# Mutations in a minibinder directed at an Albibacterium protein

The target was the pyrroline-5-carboxylate reductase catalytic N-terminal domain-containing protein from Albibacterium.

Target sequence: MAVKQTIAFIGAADELYTVLVKKLAQANYPLLFISNDGYRYQQLTDQIKSDIPNADIETTDCAKEACWEADIIALFDNTTLEKELIERISAVATQKIVICISTSDNHNLSSIQTKDLQSMLPNSKVIQVFHDISGLELLVSGADQEAIELVSEIFENAGFIITEKV

Starting binder sequence: SKRLRANDGGYNFAMRVEEDDGRVLAVVFAYNEDTGESLRVEIDDFPDDDDDDELARRLIAYVRANYIDQ

Folding the sequences together gives this model.
């Protein structure tokens, strides 16, 4: 029986991303929520546990500690990437998969671009996951093919349909 | 599953444990803040223990003996 990967989410889980996060929790992936805004993550945790009482979710405000405890680090494309945050991630993300989650409904002018994130984290395997929020369709892209396949498998296990791997 | 955490010999340990019929499936992460060294050990058949602190100590002893103190 394979042990499920632990996924650490950095930043606020905006309502745009709630379906994606909830589907991962429903698939029994262990989730670590990392945010200065612990109140918002507690609300998300409570919402998920109302439907999935045994969901494996923990919240912390220490990004460095949570990131070394995780197999996969996840950012939302509306997250502000301050230098200090990037340095904390980089210290513990060597050879780890870092996914950047974006959606069809995000109109934020300062959205994170995958090329920019990969250049900021040169020792990480940066993968973009684009969610068409009208359904369960995902596009997965990045430079590391093995990382693309692993990320695709995770989201397929969570009930998403991978329409393209680039 | 449940999470156990402890410090031992310069390393921070975080262990995620799933119990199955007296056996344990565990993923153990270890991180040394002074050296930056980290490791991940997957253990798929380990004796369980009713005492979580004792289970953590045994998991750490196993990981140290086989992966750190070589």
């Amino acid at each position: 029986m394979a042990v499920k990967q632990t996924i650490a989410f950095i930043g606020a889980a905006d309502e745009l991303y709630t379906v994606l996060v909830k589907k991962l929790a429903q698939a029994n992936y262990p989730l670590l929520f990392i945010s200065n805004d612990g109140y918002r993550y507690q609300q998300l945790t409570d919402q998920i546990k109302s439907d999935i009482p045994n969901a494996d979710i923990e919240t912390t405000d220490c990004a460095k500690e949570a990131c070394w405890e995780a197999d996969i680090i996840a950012l939302f494309d509306n997250t502000t990437l301050e230098k200090e945050l990037i340095e904390r991630i980089s210290a513990v993300a060597t050879q780890k998969i870092v996914i950047c989650i974006s959606t069809s409904d995000n109109h934020n002018l300062s959205s994170i671009q995958t090329k920019d994130l990969q250049s900021m984290l040169p020792n990480s395997k940066v993968i973009q996951v684009f969610h068409d929020i009208s359904g369960l369709e995902l596009l997965v892209s990045g430079a590391d093919q093995e990382a693309i396949e692993l990320v695709s498998e995770i989201f397929e296990n969570a009930g998403f349909i991978i329409t393209e791997k680039v | 599953s449940k999470r156990l955490r402890a410090n031992d010999g310069g390393y921070n340990f975080a262990m995620r444990v799933e119990e199955d019929d007296g056996r344990v499936l565990a993923v153990v992460f270890a991180y040394n803040e002074d050296t930056g060294e980290s490791l991940r050990v997957e253990i798929d058949d380990f004796p369980d223990d009713d005492d979580d602190d004792e289970l953590a100590r045994r998991l750490i002893a196993y990981v140290r003996a086989n992966y750190i103190d070589q």

All structures and outcomes described here are a model's predictions and have not been verified by experiment.

## Charged and nonpolar positions on the binder's strands

Trial 1 combined the binder mutations R5Y, Y31V and R40L, and ranked worse than the starting design, which served as the initial baseline. In that design, binder Arg5 formed salt bridges with target Glu58 and Glu69, and binder Arg40 with target Asp71, while binder Tyr31 lay against target Lys64, Trp68 and Val92. The variant could not be placed reliably on the target. Losing two positive charges and much of an aromatic contact was a plausible cause, but the effects could not be separated.

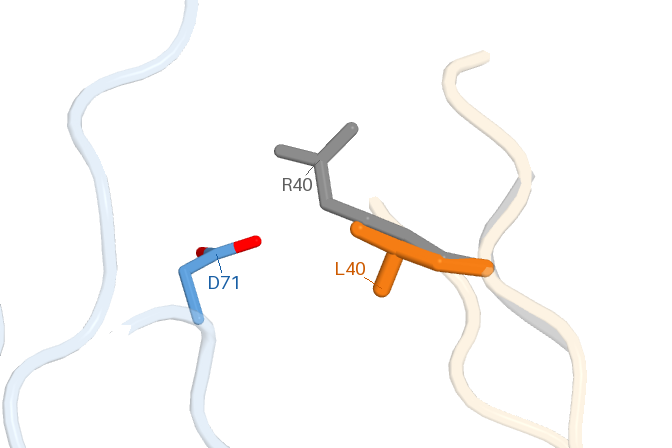
R40L near target Asp71, with the variant superimposed on the baseline pose, the old side chain in gray, the new one in orange and the target residue in blue. The close-ups each come from a single predicted structure, whose polar contacts are dashed; a bond that most other predictions lack is treated as absent in the text.

In trial 2, R3V was predicted to weaken binding. Binder Arg3, on the first strand, had paired with target Asp56 and Glu58, which a short, uncharged valine cannot do. The variant's binding mode was uncertain, so the part played by those salt bridges remained unclear.

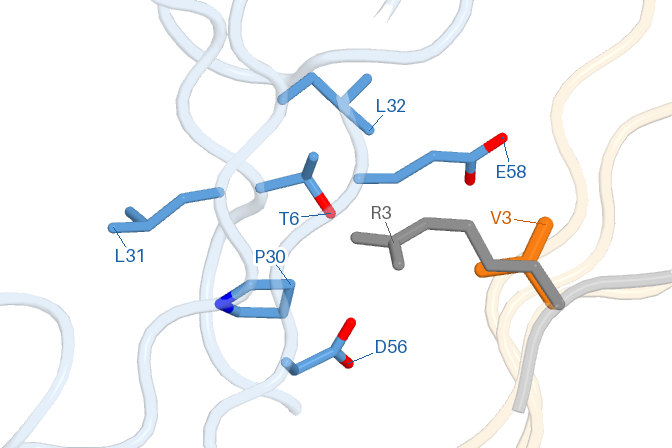
R3V superimposed on the baseline pose, with target residues including Asp56 and Glu58.

Trial 3 introduced R16S, V27H and R40K, a set predicted to be deleterious. Binder Arg16 had formed hydrogen bonds with target Thr6 and the Lys4 backbone and rested against Pro30. Binder Val27 had contacted target Val3, and Arg40 had paired with target Asp71. No dependable complex was obtained. Serine lacks arginine's reach, histidine is more polar than valine and lysine offers fewer hydrogen bonds than arginine, so any of the three could have contributed.

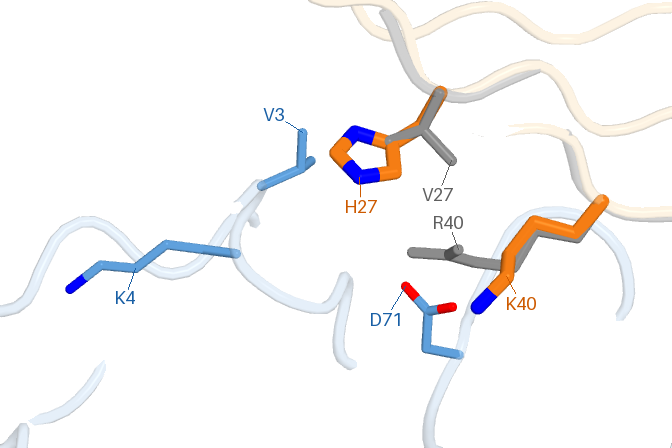
R40K and V27H superimposed on the baseline pose, with target Val3, Lys4 and Asp71.

A30Q, on the third strand, ranked worse in trial 4. Binder Ala30 had only grazed target Trp68, and the glutamine variant had no well-defined placement. The contacts did not explain the result.

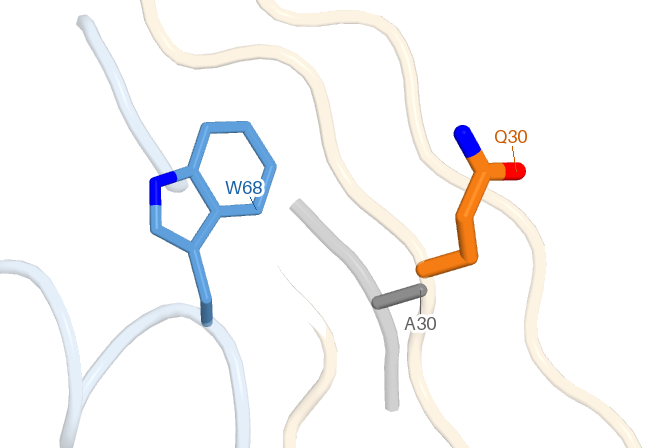
A30Q beside target Trp68.

## The fourth strand and the target's acidic residues

In trial 5, S38L was predicted to strengthen binding, and it entered the baseline. Binder Ser38, on the fourth strand, had made no consistent contact with the target, whereas leucine packed against target Trp68. The gain probably came from covering part of the indole ring with a nonpolar side chain of suitable size.

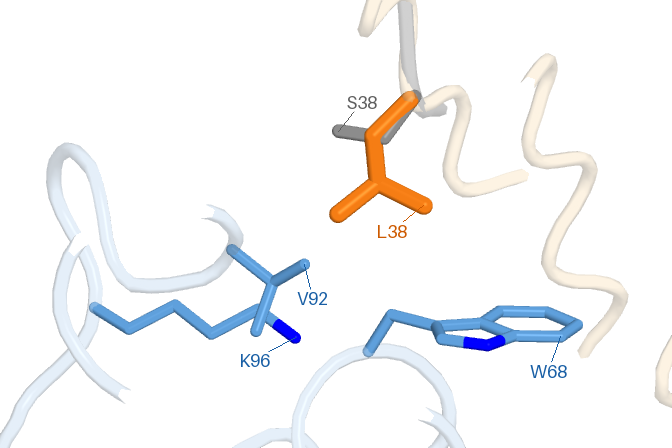
S38L with target Trp68, Val92 and Lys96.

Trial 6 added R3L, E18L and D20E, and ranked far worse. In the baseline, binder Arg3 contacted target Leu32 and paired with Glu58. On the binder's second strand, Asp20 lay against target Met1, which Glu18 scarcely reached. The model did not settle on an arrangement for the variant, and the loss could not be assigned to one mutation.

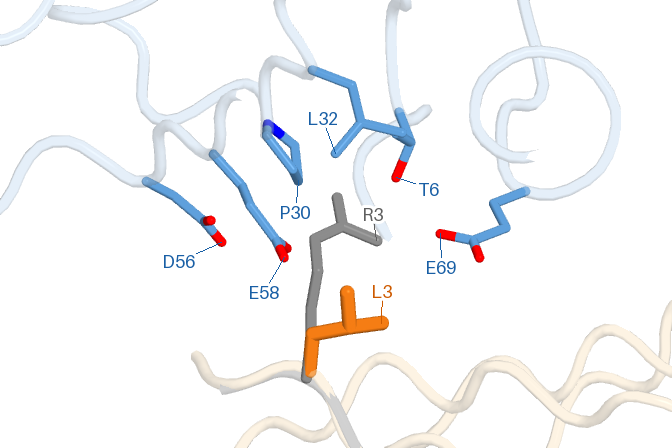
R3L superimposed on the baseline pose, with target residues including Leu32, Asp56 and Glu58.

R5K, in trial 7, was predicted to diminish binding sharply. Binder Arg5 had bridged target Glu58 and Glu69, and the lysine variant could not be positioned with confidence. Because the charge was retained, the result suggested a need for arginine's broad guanidinium group, which can engage two carboxylates more readily than a single amino group can.

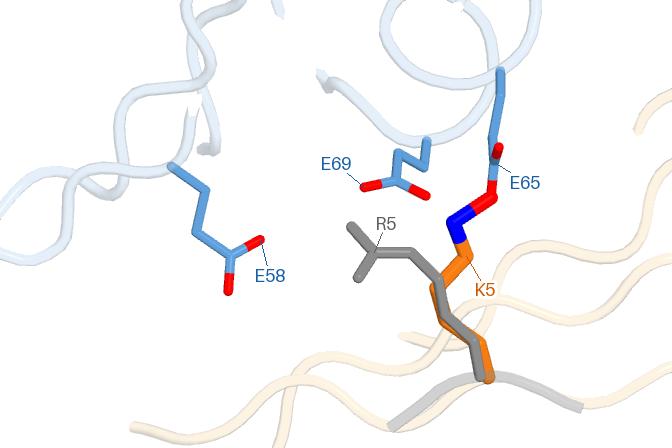
R5K with target Glu58, Glu65 and Glu69.

Trial 8 tested L38F, which was predicted to be harmful. Binder Leu38 had rested on target Trp68, but the phenylalanine variant yielded no reliable complex. Since both serine and phenylalanine ranked below leucine, the site appeared to favor a nonpolar side chain of moderate size over a bulkier, rigid ring.

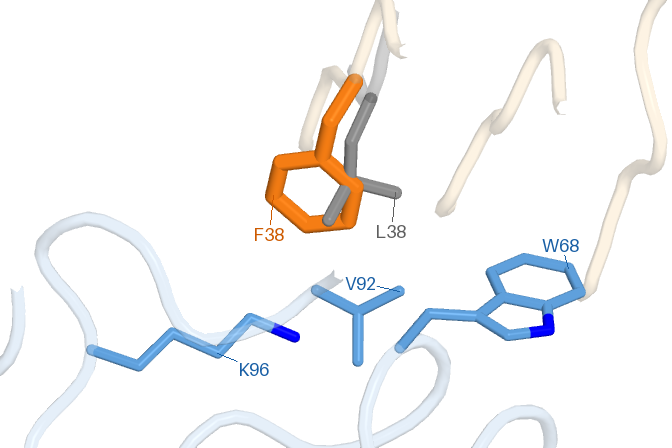
L38F with target Trp68, Val92 and Lys96.

## Around target Glu69 and Asp71, and the periphery

In trial 9, F29K was predicted to boost binding greatly, and it joined S38L in the baseline. Binder Phe29, on the third strand, had lain against target Trp68, Glu69 and Ala70. Lysine still contacted Trp68 and Glu69, and added a hydrogen bond to the Glu69 backbone and a salt bridge with Asp71. Its methylene chain apparently stood in for part of the ring, while its charged tip suited the acidic surroundings.

Other contacts shifted as well. Binder Arg16 gained a salt bridge with target Asp56 and lost its hydrogen bond to the Lys4 backbone, and binder Glu18 came against target Val3. The contacts of binder Ser1 with target Asp56 and of binder Arg3 with target Leu32 faded.

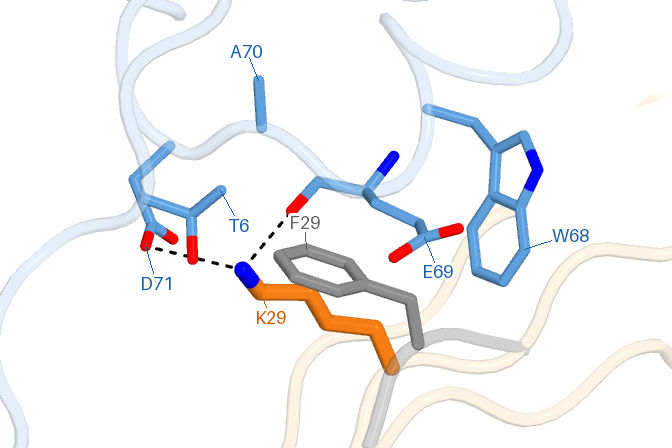
F29K with target Thr6, Trp68, Glu69, Ala70 and Asp71.

D8S was predicted to be neutral in trial 10, and the baseline was unchanged. Neither aspartate nor serine at this first-strand position made a lasting contact with the target, consistent with the lack of effect.

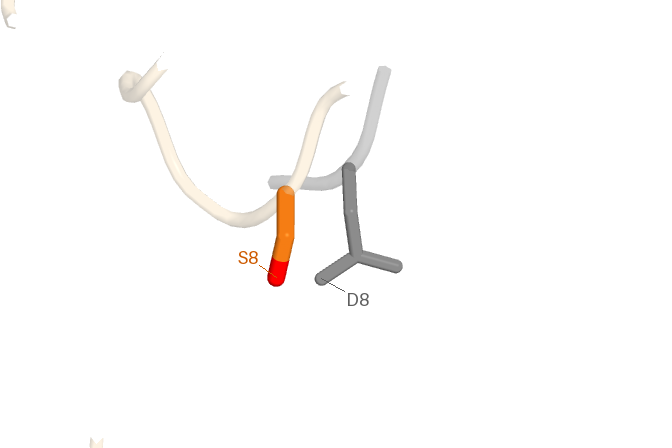
D8S, with no target residue close enough to be drawn.

## The target helix bearing Lys64 and Trp68

Trial 11 combined S1R, A14H and Y31W, and ranked far worse. Binder Arg1 formed a hydrogen bond with the backbone of target Asn54, and binder His14 kept alanine's contacts with target Trp68 and Glu69. Binder Trp31 lay against target Lys64, Trp68 and Val92, but lacked the hydrogen bond that Tyr31 made to Lys64 in the baseline. New contacts elsewhere, including a salt bridge between binder Glu33 and target Lys64, did not compensate. The missing hydrogen bond or the added bulk may have been responsible, although no mutation was isolated.

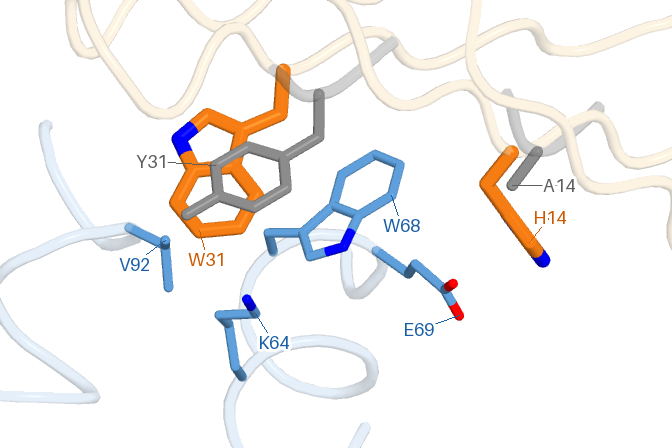
Y31W and A14H with target Lys64, Trp68, Glu69 and Val92.

In trial 12, Y31E alone was predicted to be strongly deleterious. Glutamate still touched target Trp68, but lost tyrosine's hydrogen bond to Lys64 and its packing against Val92. Polar contacts along the binder's first strand also rearranged, and binder Glu18 left target Val3. A carboxylate was probably a poor substitute for an aromatic ring on this largely nonpolar patch, even with a lysine nearby.

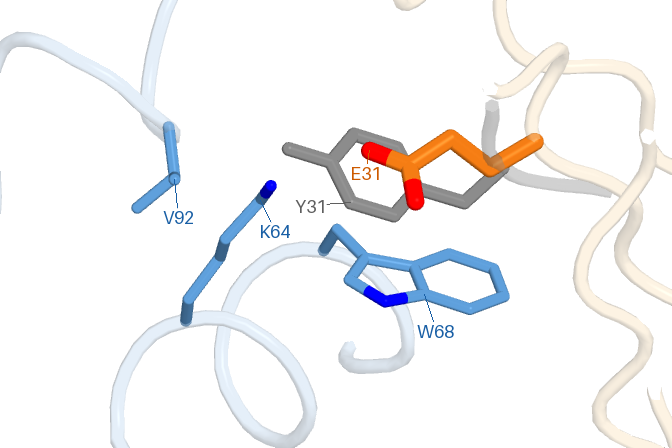
Y31E with target Lys64, Trp68 and Val92.

Trial 13 brought together A26N, Y31R and L38I, which were predicted to weaken binding markedly. Binder position 26 went from a marginal contact with target Val3 to no consistent contact, and binder Ile38 stayed against target Trp68. Binder Arg31 kept the Trp68 contact but lost those with target Lys64 and Val92. Gains elsewhere, at target Val3 and Asp56, were not enough. The resemblance to Y31E made Y31R a likely contributor, without excluding the other two mutations.

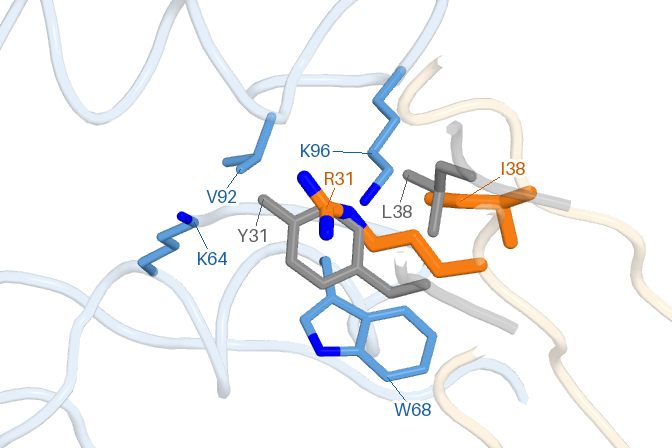
Y31R and L38I with target Lys64, Trp68, Val92 and Lys96.

With A14P, trial 14 ranked far worse. Binder Ala14, on the second strand, had fitted against target Trp68 and Glu69, whereas proline touched only Glu69. Among other shifts, binder Arg5 exchanged its salt bridges with target Glu58 and Glu69 for one with Glu65. Proline lacks a backbone amide hydrogen and may have distorted the strand, displacing nearby side chains.

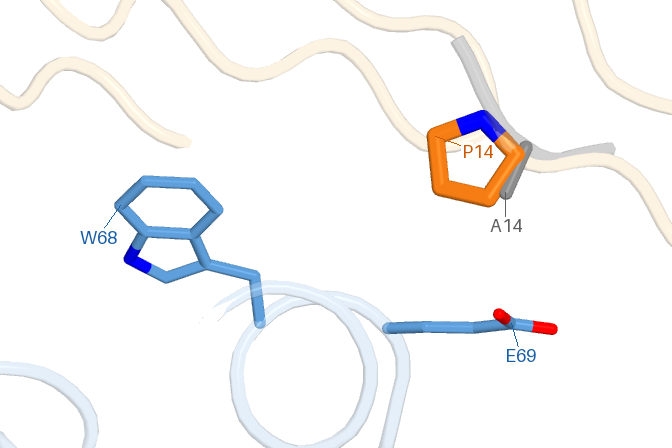
A14P with target Trp68 and Glu69.

Trial 15 tested Y31V by itself, and the mutation was predicted to be very harmful. Valine contacted target Trp68 but not Lys64 or Val92, and binder Asn12 lost its own contact with Trp68. Hydrophobicity alone thus seemed insufficient. Of the residues tried at position 31, only tyrosine was seen to combine packing on both Trp68 and Val92 with a hydrogen bond to Lys64.

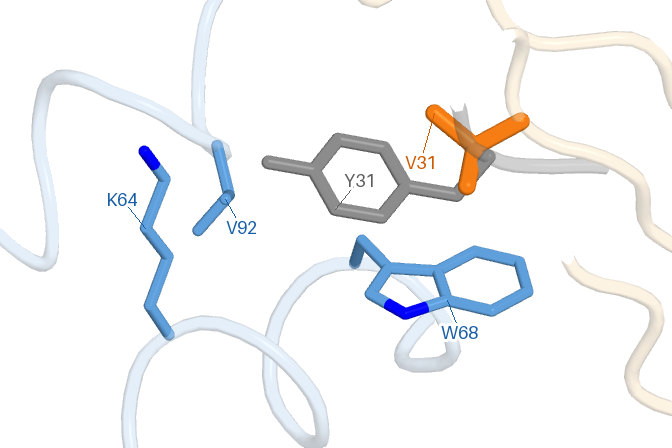
Y31V with target Lys64, Trp68 and Val92.

K29S, in trial 16, was predicted to diminish binding greatly. Serine kept a contact with target Trp68, but lost the packing and backbone hydrogen bond at Glu69 and the salt bridge with Asp71. Together with the comparison to phenylalanine, this suggested that lysine's advantage lay in carrying a positive charge at the end of a long chain.

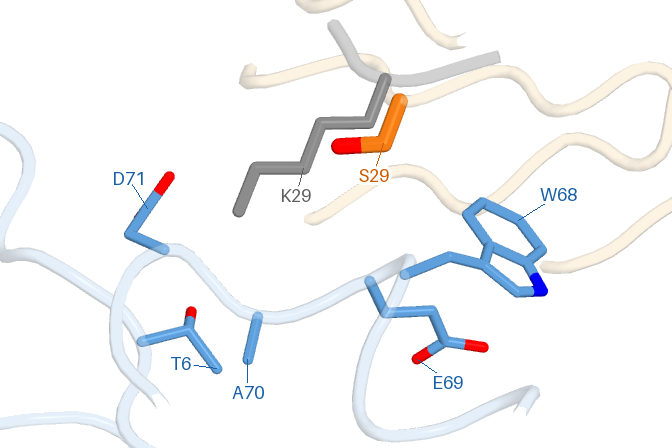
K29S with target Thr6, Trp68, Glu69, Ala70 and Asp71.

## The target's acidic strand and N-terminus

Trial 17 combined R3H, D8S and L25E, which were predicted to be beneficial and were carried forward. Binder His3 only brushed target Glu58 and Glu69, giving up arginine's salt bridges with Asp56 and Glu58. On the third strand, binder Glu25 preserved leucine's packing against target Met1 and added a hydrogen bond to the Ala2 backbone. Binder Arg16 gained a hydrogen bond to target Thr6, while binder Glu18 and Glu42 came against target Ala2 and Met1, respectively.

A carboxylate is a good partner for an exposed backbone amide, so closer engagement of the target's N-terminal loop was a plausible explanation. However, although D8S had been neutral alone, neither L25E nor R3H was tested separately. The Arg3 salt bridges appeared dispensable in this background, so their loss may not fully explain the earlier R3V result.

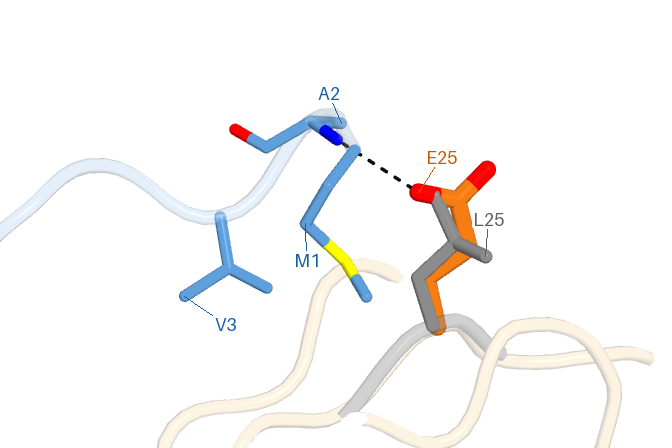
L25E with target Met1, Ala2 and Val3.

## The interface as a whole

The best design overall came from trial 17 and carried R3H, D8S, L25E, F29K and S38L. It ranked far better than the starting design, and its interface was predicted with confidence.

Final binder sequence: SKHLRANSGGYNFAMRVEEDDGRVEAVVKAYNEDTGELLRVEIDDFPDDDDDDELARRLIAYVRANYIDQ

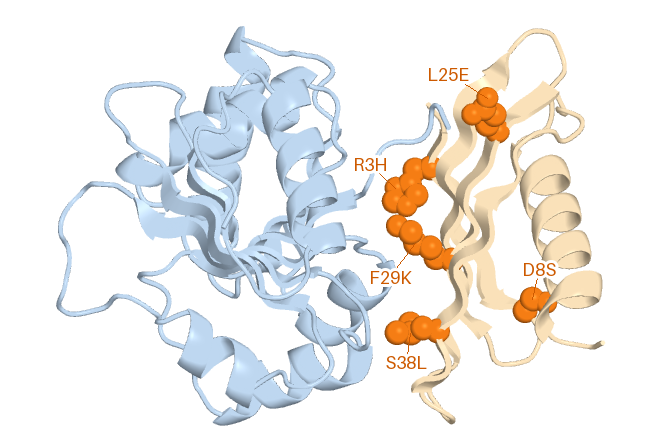
The final complex, with the target in pale blue, the binder in pale orange and the side chains that differ from the start as orange spheres.

The predictions favored a binder that covered target Trp68 and Val92 with closely fitting side chains. This meant tyrosine at binder position 31, which also bonded to target Lys64, and leucine at 38, with Asn12 and the small Ala14 against Trp68. Beside this patch, they favored long, positively charged side chains facing the target's carboxylates. Binder Arg5 spanned target Glu58 and Glu69, and binder Lys29 reached target Asp71 and the Glu69 backbone. Binder Arg16 and Arg40 paired with target Asp56 and Asp71, respectively, although neither was mutated alone. At the target's N-terminus, the preferred design combined packing by binder Glu18, Val27 and Glu42 with a hydrogen-bond acceptor at position 25, whose individual value was less certain.

The predictions argued against lysine at binder position 5, proline at 14, a short or aromatic residue at 29, replacement of the tyrosine at 31, and serine or phenylalanine at 38. Valine at 3 and glutamine at 30 were also disfavored, for less clear reasons. At the central positions, the favored side chains matched the target in reach and shape as well as in charge or hydrophobicity.